Client: The target is a chemotaxis phosphatase CheX-like domain-containing protein from Selenomonadaceae.

Target sequence: MKILIVDDARIAVSQRLEADGSPLVVGLAACEDAFFTLAGGYSGVSLDGMEELAVDAVSELFNVINGRFSSEMRARRHAVSIVDPPRHRYGAALPADAPISRPIASPFGTMRIAAAREEFLPA

Starting binder: DEELEIVLDAIREALEADDPDEAIEKAAEALAQSRVSKSISLLVQLYYAFFIIIAQFIGEELDEEDIEEIGREVYEEFR

Here is the predicted structure of the unmutated complex.
Amino acid sequence: MKILIVDDARIAVSQRLEADGSPLVVGLAACEDAFFTLAGGYSGVSLDGMEELAVDAVSELFNVINGRFSSEMRARRHAVSIVDPPRHRYGAALPADAPISRPIASPFGTMRIAAAREEFLPA
Amino acid sequence: DEELEIVLDAIREALEADDPDEAIEKAAEALAQSRVSKSISLLVQLYYAFFIIIAQFIGEELDEEDIEEIGREVYEEFR
């Protein structure tokens, strides 16, 4: 029996890339505990409760992830590059109906990764 | 060193899955039960899921050697 779990993500980050001449927008959403754990892991210091600093750290992490992804895809002859810096929104969730939308289990709560050909975070 | 082997073993086991969702779940489960720190575990899971899912979305399939090297680089960068 599968239980449908509603995504309770509190912070979402997205970044626009271009892949082989087409738009590619990737996103990460996480509840606060998972988000701060990622921020702390990346920065090397606890940022619990320091939302703006944590967002900066996760955005930088996201930029690093997408940069490494772009380099790896270019080595495979895919023209992939970062187009814009990451964006974020509080209280936003990634769409479950995006072409790619996958929950990731975490001991600190649910995270979600999404990908689409157009931006999915609100303006 | 022993922590890196745990990370690489989790990635290798996940790569045997036929389905990206299954692969991500296997990697997350293996790392969650390991002695690897939770921050590193989340970082590796994020990189692994990202590369597997997004590469397939743009029509590219990474082989096992590529994914293992990515896992090693992530571990070394953030240990």

Consultant: All structures and binding effects discussed here are computed predictions, not experimental measurements.

Client: What happens with binder mutations Leu43 to Ile and Phe57 to Tyr?

Consultant: Both sit in helix 3. Leu43 touches target Gly41 and Leu61, while Phe57 lies against target Leu24, Pro99, Ile100 and Ala115 through Arg117. The variant comes out ahead in the prediction and becomes the reference, the design that further mutations build on. Both new residues keep those partners, except Ala116, so the contacts don't explain the gain.

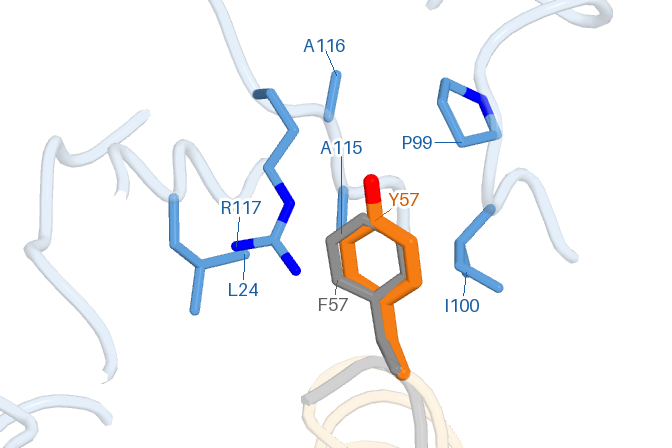
Phe57 to Tyr near target Leu24, Pro99 and Ile100, with the old side chain gray, the new one orange and target residues blue. Each close-up shows one of several predicted models, with close polar atoms joined by dashes; only those that persist from model to model count as bonds in the text.

Client: And Ala32 to Trp with Gly59 to Leu?

Consultant: Ala32, in helix 2, rests on target Pro107, and the loop residue Gly59 grazes target His78. Computed binding goes down sharply. No reliable bound arrangement emerges, so crowding by tryptophan or strain from losing a flexible glycine are only guesses.

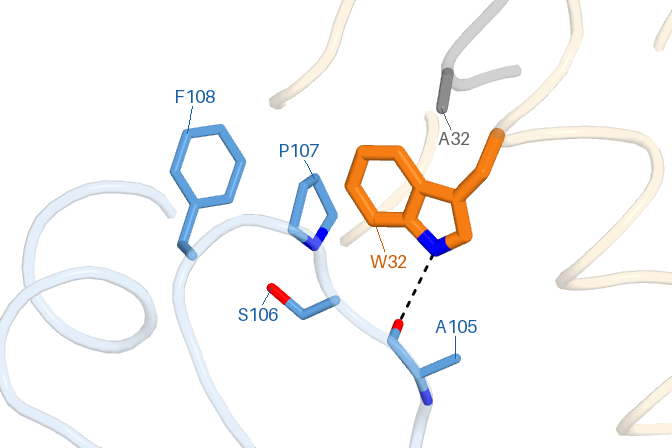
Ala32 to Trp beside target Pro107 and Phe108.

Client: What about Gln45 to Leu and Tyr47 to Phe?

Consultant: In helix 3, Gln45 brushes target Ile104 and Ala105, and Tyr47 meets target Ile65 and Arg68. This variant scores far above the reference and replaces it. Phe47 keeps the same partners, Leu45 lightly touches target Ile104, Ser106 and Phe108, and binder Leu31 now reaches Phe108 too. Shedding polar groups probably suits these greasy surfaces, though neither mutation is isolated.

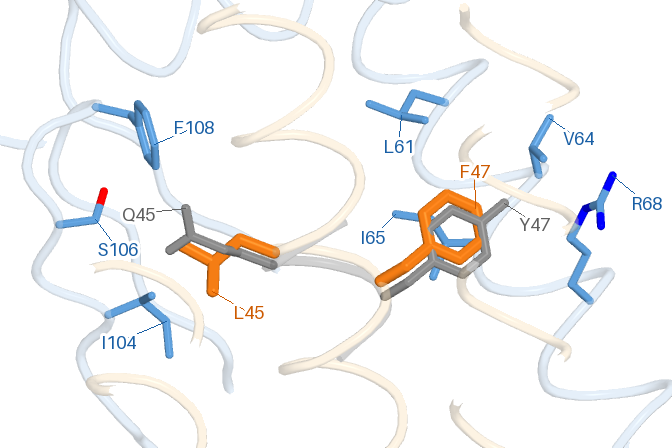
Gln45 to Leu and Tyr47 to Phe with target Ile65, Arg68, Ile104 and Phe108.

Client: How does Ala28 to Met with Ile70 to Lys fare?

Consultant: Ala28, in helix 2, sits against target Ser106, while Ile70, in helix 4, just reaches target Glu72. The calculation strongly disfavors the pair. Met28 adds target Ile104 and Lys70 forms a salt bridge with Glu72, but binder Leu31 and Ala32 lose target Phe108. The longer methionine may push helix 2 off that target loop.

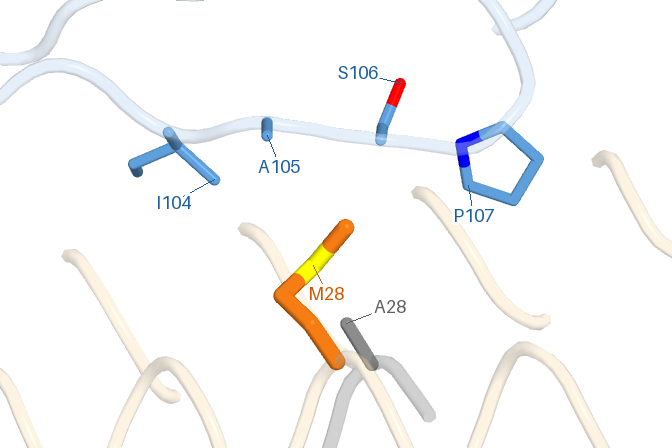
Ala28 to Met near target Ile104 and Ser106.

Client: Lys38 to Glu and Leu45 to Val?

Consultant: Lys38, in helix 3, lies along target Thr37 and Phe108, and Leu45 skims target Ile104, Ser106 and Phe108. The variant falls far behind in the prediction. Glu38 keeps only Phe108 and Val45 only Ile104, while binder Leu31, Ala32 and Ser41 all lose Phe108. Valine may be too short here, and the charge reversal could also cost something.

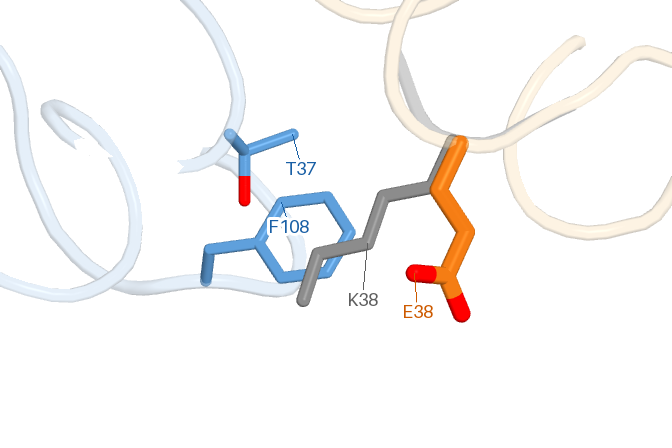
Lys38 to Glu with target Thr37 and Phe108.

Client: What do Ser41 to Trp and Phe78 to Met do?

Consultant: Ser41, in helix 3, touches target Phe108, and Phe78, in helix 4, covers target Tyr42 and Leu61. The mutations are predicted to diminish binding greatly. Trp41 meets target Pro107 instead, Met78 keeps only Tyr42, and binder Asp21 loses its salt bridge to target Arg102. The bulky tryptophan plausibly displaces helix 2.

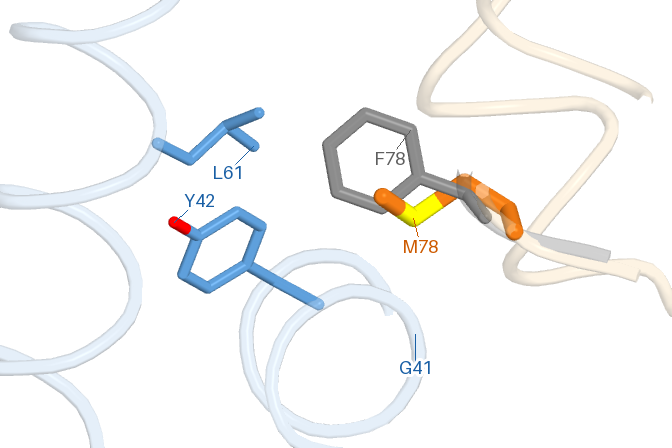
Phe78 to Met beside target Tyr42 and Leu61.

Client: And Ile43 to Phe with Leu45 to Arg?

Consultant: Ile43 fits against target Gly41 and Leu61, and Leu45 lightly contacts target Ile104, Ser106 and Phe108. This scores far below the reference. Phe43 finds no stable partner, and although Arg45 hydrogen-bonds to the backbone of target Ala105, binder Leu31 and Ala32 lose target Phe108. The ring may not fit, and a charge may suit the nonpolar patch poorly.

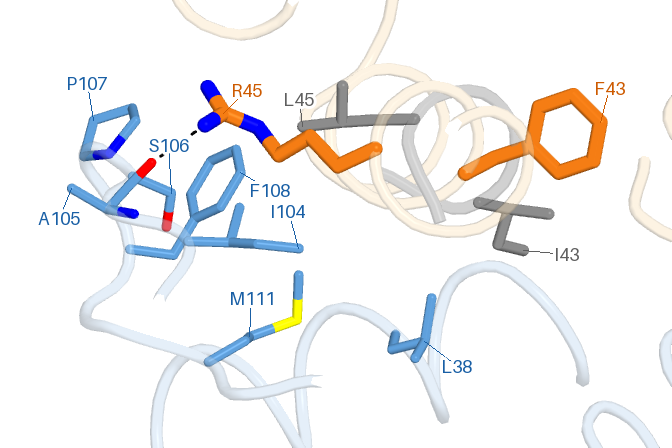
Ile43 to Phe and Leu45 to Arg with target Leu38, Ile104, Ala105 and Phe108.

Client: How about Phe51 to Pro and Phe78 to Tyr?

Consultant: Phe51, in helix 3, lies across target Arg68, Phe69 and Glu72, while Phe78 touches target Tyr42 and Leu61. Computed binding drops steeply. Pro51 only grazes Phe69 and Glu72, and Tyr78 keeps just Tyr42. Proline is the likelier cause, since it removes an aromatic ring and tends to break helices.

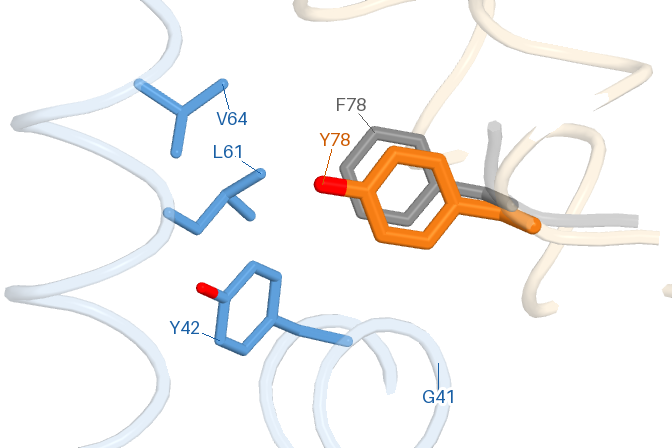
Phe78 to Tyr near target Tyr42 and Leu61.

Client: Leu45 to Gln together with Glu77 to Gln?

Consultant: Leu45 brushes target Ile104, Ser106 and Phe108, and Glu77, in helix 4, forms a salt bridge with target Arg68. The variant is heavily disfavored by the calculation. Gln77 loses the bridge, and Gln45 hydrogen-bonds to the backbone of target Ala105 as binder Leu31 and Ala32 leave Phe108. That loss also accompanies valine and arginine at 45, suggesting leucine supports this hydrophobic cluster.

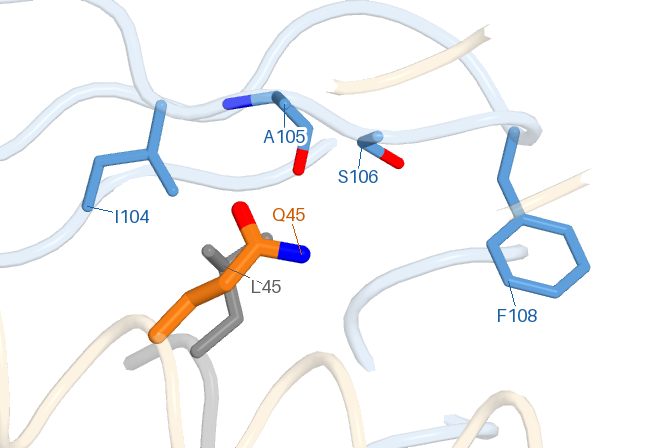
Leu45 to Gln beside target Ile104, Ala105 and Phe108.

Client: What of Ser39 to Thr and Leu42 to Ile?

Consultant: In helix 3, Ser39 skims target Thr37 and Gly41, while Leu42 nestles among target Ala34, Thr37, Leu38, Phe108 and Met111. The pair comes out far behind in the prediction. Thr39 presses on Gly41 and Ile42 keeps its partners, but binder Leu46 loses target Met111 and Ile113. Both new side chains branch near the backbone, which may shift or destabilize the helix.

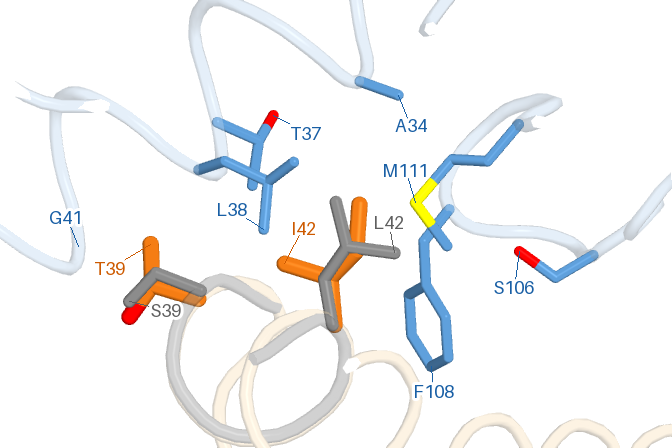
Ser39 to Thr and Leu42 to Ile with target Thr37, Leu38, Gly41 and Met111.

Client: And Ile24 to Gln with Phe50 to Asn?

Consultant: Ile24, in helix 2, touches target Ile104. Phe50, in helix 3, fills a pocket of target Val26, Phe62, Ile65, Phe69 and Ile113. Computed binding goes far down. Gln24 gains a hydrogen bond to the backbone of target Pro103, but Asn50 reaches only Ile65, probably leaving the oily pocket underfilled.

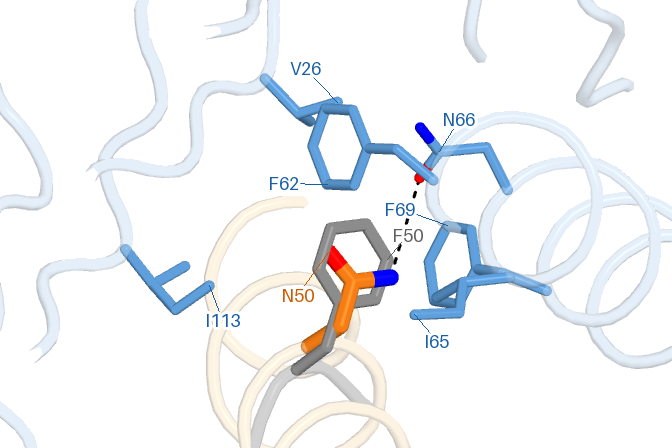
Phe50 to Asn among target Val26, Phe62, Ile65 and Phe69.

Client: What happens with Ala27 to Leu and Phe78 to Tyr?

Consultant: Ala27, in helix 2, has no lasting contact with the target, and Phe78 meets target Tyr42 and Leu61. The variant is favored by the calculation and becomes the reference. Leu27 also lacks a target partner, Tyr78 keeps only Tyr42, and binder Glu77 loses its bridge to target Arg68. These contacts don't explain the gain, though leucine might steady the binder's fold. The result supports blaming proline for the earlier loss involving Tyr78.

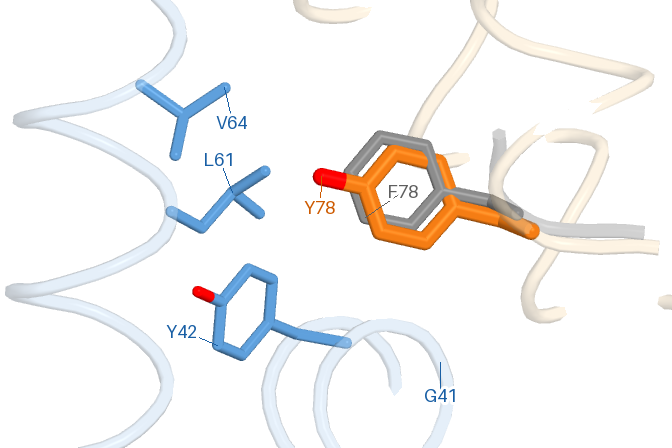
Phe78 to Tyr with target Gly41, Tyr42, Leu61 and Val64.

Client: Leu46 to Phe and Phe47 to Trp?

Consultant: In helix 3, Leu46 sits among target Leu28, Leu38, Ile65, Met111 and Ile113, and Phe47 rests on Ile65. This scores below the reference. Phe46 adds target Leu61 and Phe62, and Trp47 adds target Leu61, Val64 and Arg68, but binder Leu45 and Phe50 lose target Ile104 and Ile113, respectively. The extra bulk may lift neighbors off the target's strands.

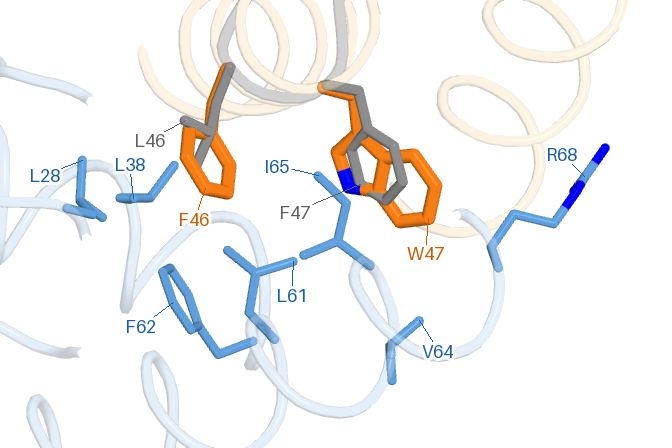
Leu46 to Phe and Phe47 to Trp near target Leu38, Leu61, Phe62 and Ile65.

Client: How do Ala49 to Tyr and Ile58 to Gln fare?

Consultant: Also in helix 3, Ala49 grazes target Ile104 and Ile113, while Ile58 contacts target Leu24, Phe69, Met73 and His78. They are predicted to diminish binding substantially. Tyr49 adds target Arg102, and Gln58 hydrogen-bonds to target Arg117 but leaves Phe69, Met73 and His78. Losing that largely nonpolar packing is a plausible cause, as is crowding by tyrosine.

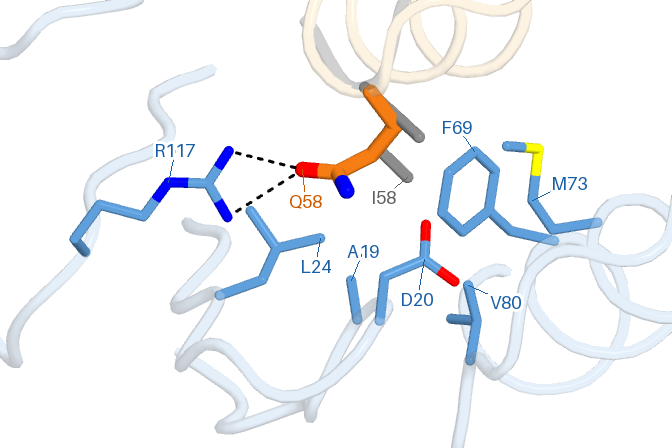
Ile58 to Gln with target Leu24, Phe69, Met73 and Arg117.

Client: What about Ile53 to Leu and Gln56 to His?

Consultant: Ile53 lies against target Arg102 and Ile113, and Gln56, a turn along helix 3, hydrogen-bonds to Arg102. Computed binding is about unchanged, and the reference stays. Leu53 keeps both partners while His56 holds none, so that hydrogen bond appears dispensable.

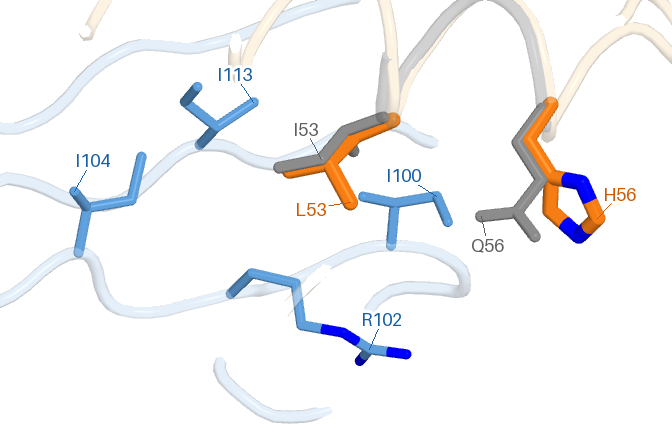
Ile53 to Leu and Gln56 to His near target Arg102 and Ile113.

Client: And Ala49 to Asp with Asp66 to Thr?

Consultant: Ala49 just reaches target Ile104 and Ile113. Asp66, in helix 4, pairs with target Arg76 but sits near the like-charged target Glu72. The variant comes out roughly level in the prediction and isn't kept. Asp49 forms a salt bridge with target Arg102, and Thr66 hydrogen-bonds to Arg76 without the repulsion. Lost packing, including binder Leu46 against target Leu38, may cancel those gains.

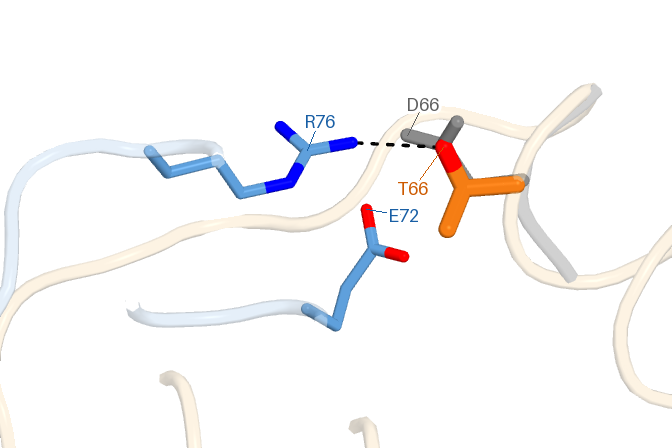
Asp66 to Thr beside target Glu72 and Arg76.

Client: Val36 to Ile with Lys38 to Pro?

Consultant: Val36, in a loop, has no consistent target partner. Lys38 forms a salt bridge with target Asp33 in this reference and touches target Thr37 and Phe108. Computed binding goes down. Ile36 stays unengaged, Pro38 keeps only Phe108, and binder Leu31 and Ala32 lose that ring. The lysine probably helps anchor this end of helix 3.

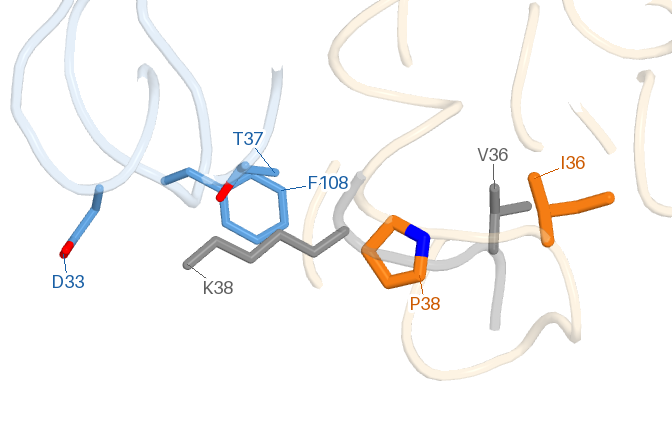
Val36 to Ile and Lys38 to Pro with target Asp33, Thr37 and Phe108.

Client: What if Lys38 to Pro comes with Phe50 to Glu?

Consultant: Lys38 starts with those same partners, and Phe50 occupies the pocket lined by target Val26, Phe62, Ile65, Phe69 and Ile113. The calculation disfavors this variant. Pro38 retains only target Phe108 and Glu50 only Ile65. A carboxylate should suit that pocket poorly, but its cost can't be separated from proline's.

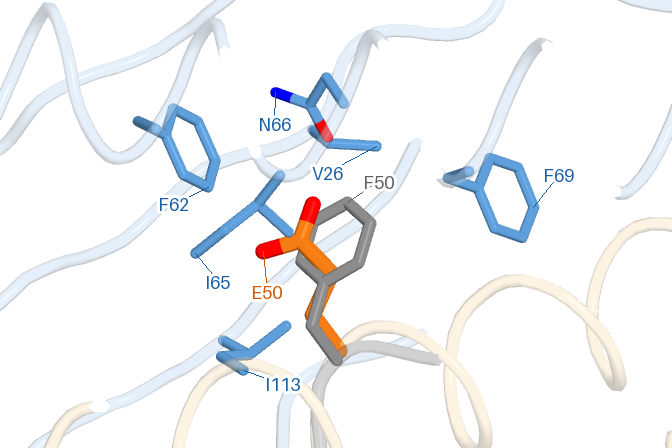
Phe50 to Glu among target Val26, Phe62, Ile65 and Ile113.

Client: And Ala49 to Trp with Ile53 to Gln?

Consultant: Ala49 skims target Ile104 and Ile113, and Ile53 leans on target Arg102 and Ile113. The pair comes out behind in the prediction. Trp49 spreads over target Ile100, Arg102, Ile104 and Ile113, while Gln53 merely brushes Ile100 and Arg102. As with tyrosine at 49, the ring may gain contacts at its neighbors' expense, though the polar glutamine could also be responsible.

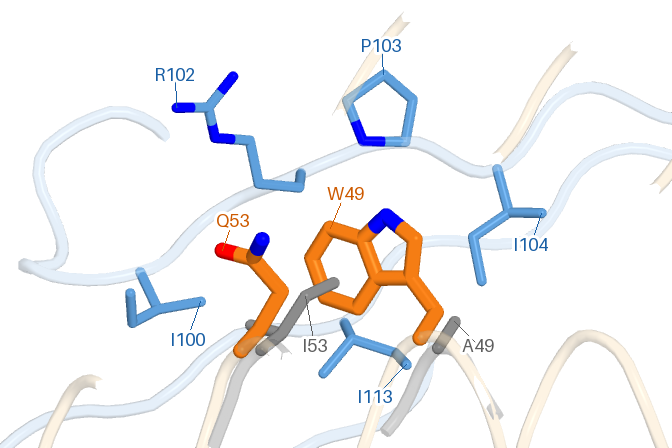
Ala49 to Trp and Ile53 to Gln near target Ile100, Arg102, Ile104 and Ile113.

Client: Which design is best overall?

Consultant: The one carrying Ala27 to Leu, Leu43 to Ile, Gln45 to Leu, Tyr47 to Phe, Phe57 to Tyr and Phe78 to Tyr. It scores far above the start, with a confidently predicted interface.

Its sequence: DEELEIVLDAIREALEADDPDEAIEKLAEALAQSRVSKSISLIVLLFYAFFIIIAQYIGEELDEEDIEEIGREVYEEYR

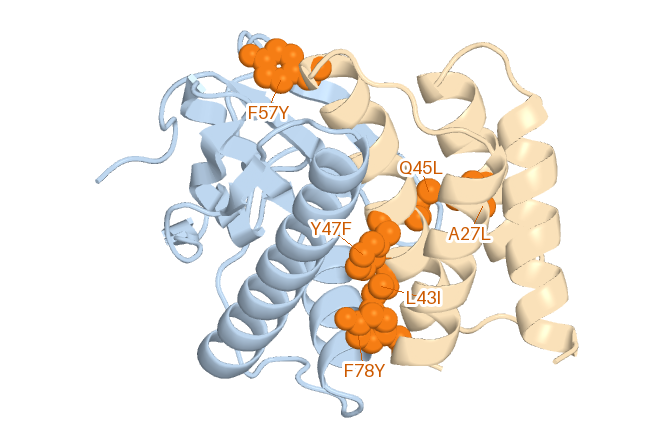
The final complex, with the target pale blue, the binder pale orange and side chains that differ from the start as orange spheres.

Client: So what does this target want from a binder?

Consultant: The predictions favor a hydrophobic face on helix 3, although paired mutations make each position's preference an inference. At its center, binder Leu42 and Leu46 cover target Leu38 and Met111, while the rings of binder Phe50 and Phe51 meet target Phe69. Around them, the favored binder has aliphatic side chains at 43, 53, 54 and 58 and aromatics at 47, 57 and 78. It also has leucine at 45 and small residues at 28, 32 and 41, which seem to let helix 2 settle against target Pro107 and Phe108.

Charges sit at the rim, where binder Lys38, Asp21, Asp66 and Glu73 pair with target Asp33, Arg102, Arg76 and Arg68, respectively. The predictions argue against proline in helix 3, polar residues at 50 or 58, and larger rings at 43, 46, 47 or 49. A new hydrogen bond or salt bridge brings no predicted gain in the variants that also lose hydrophobic packing.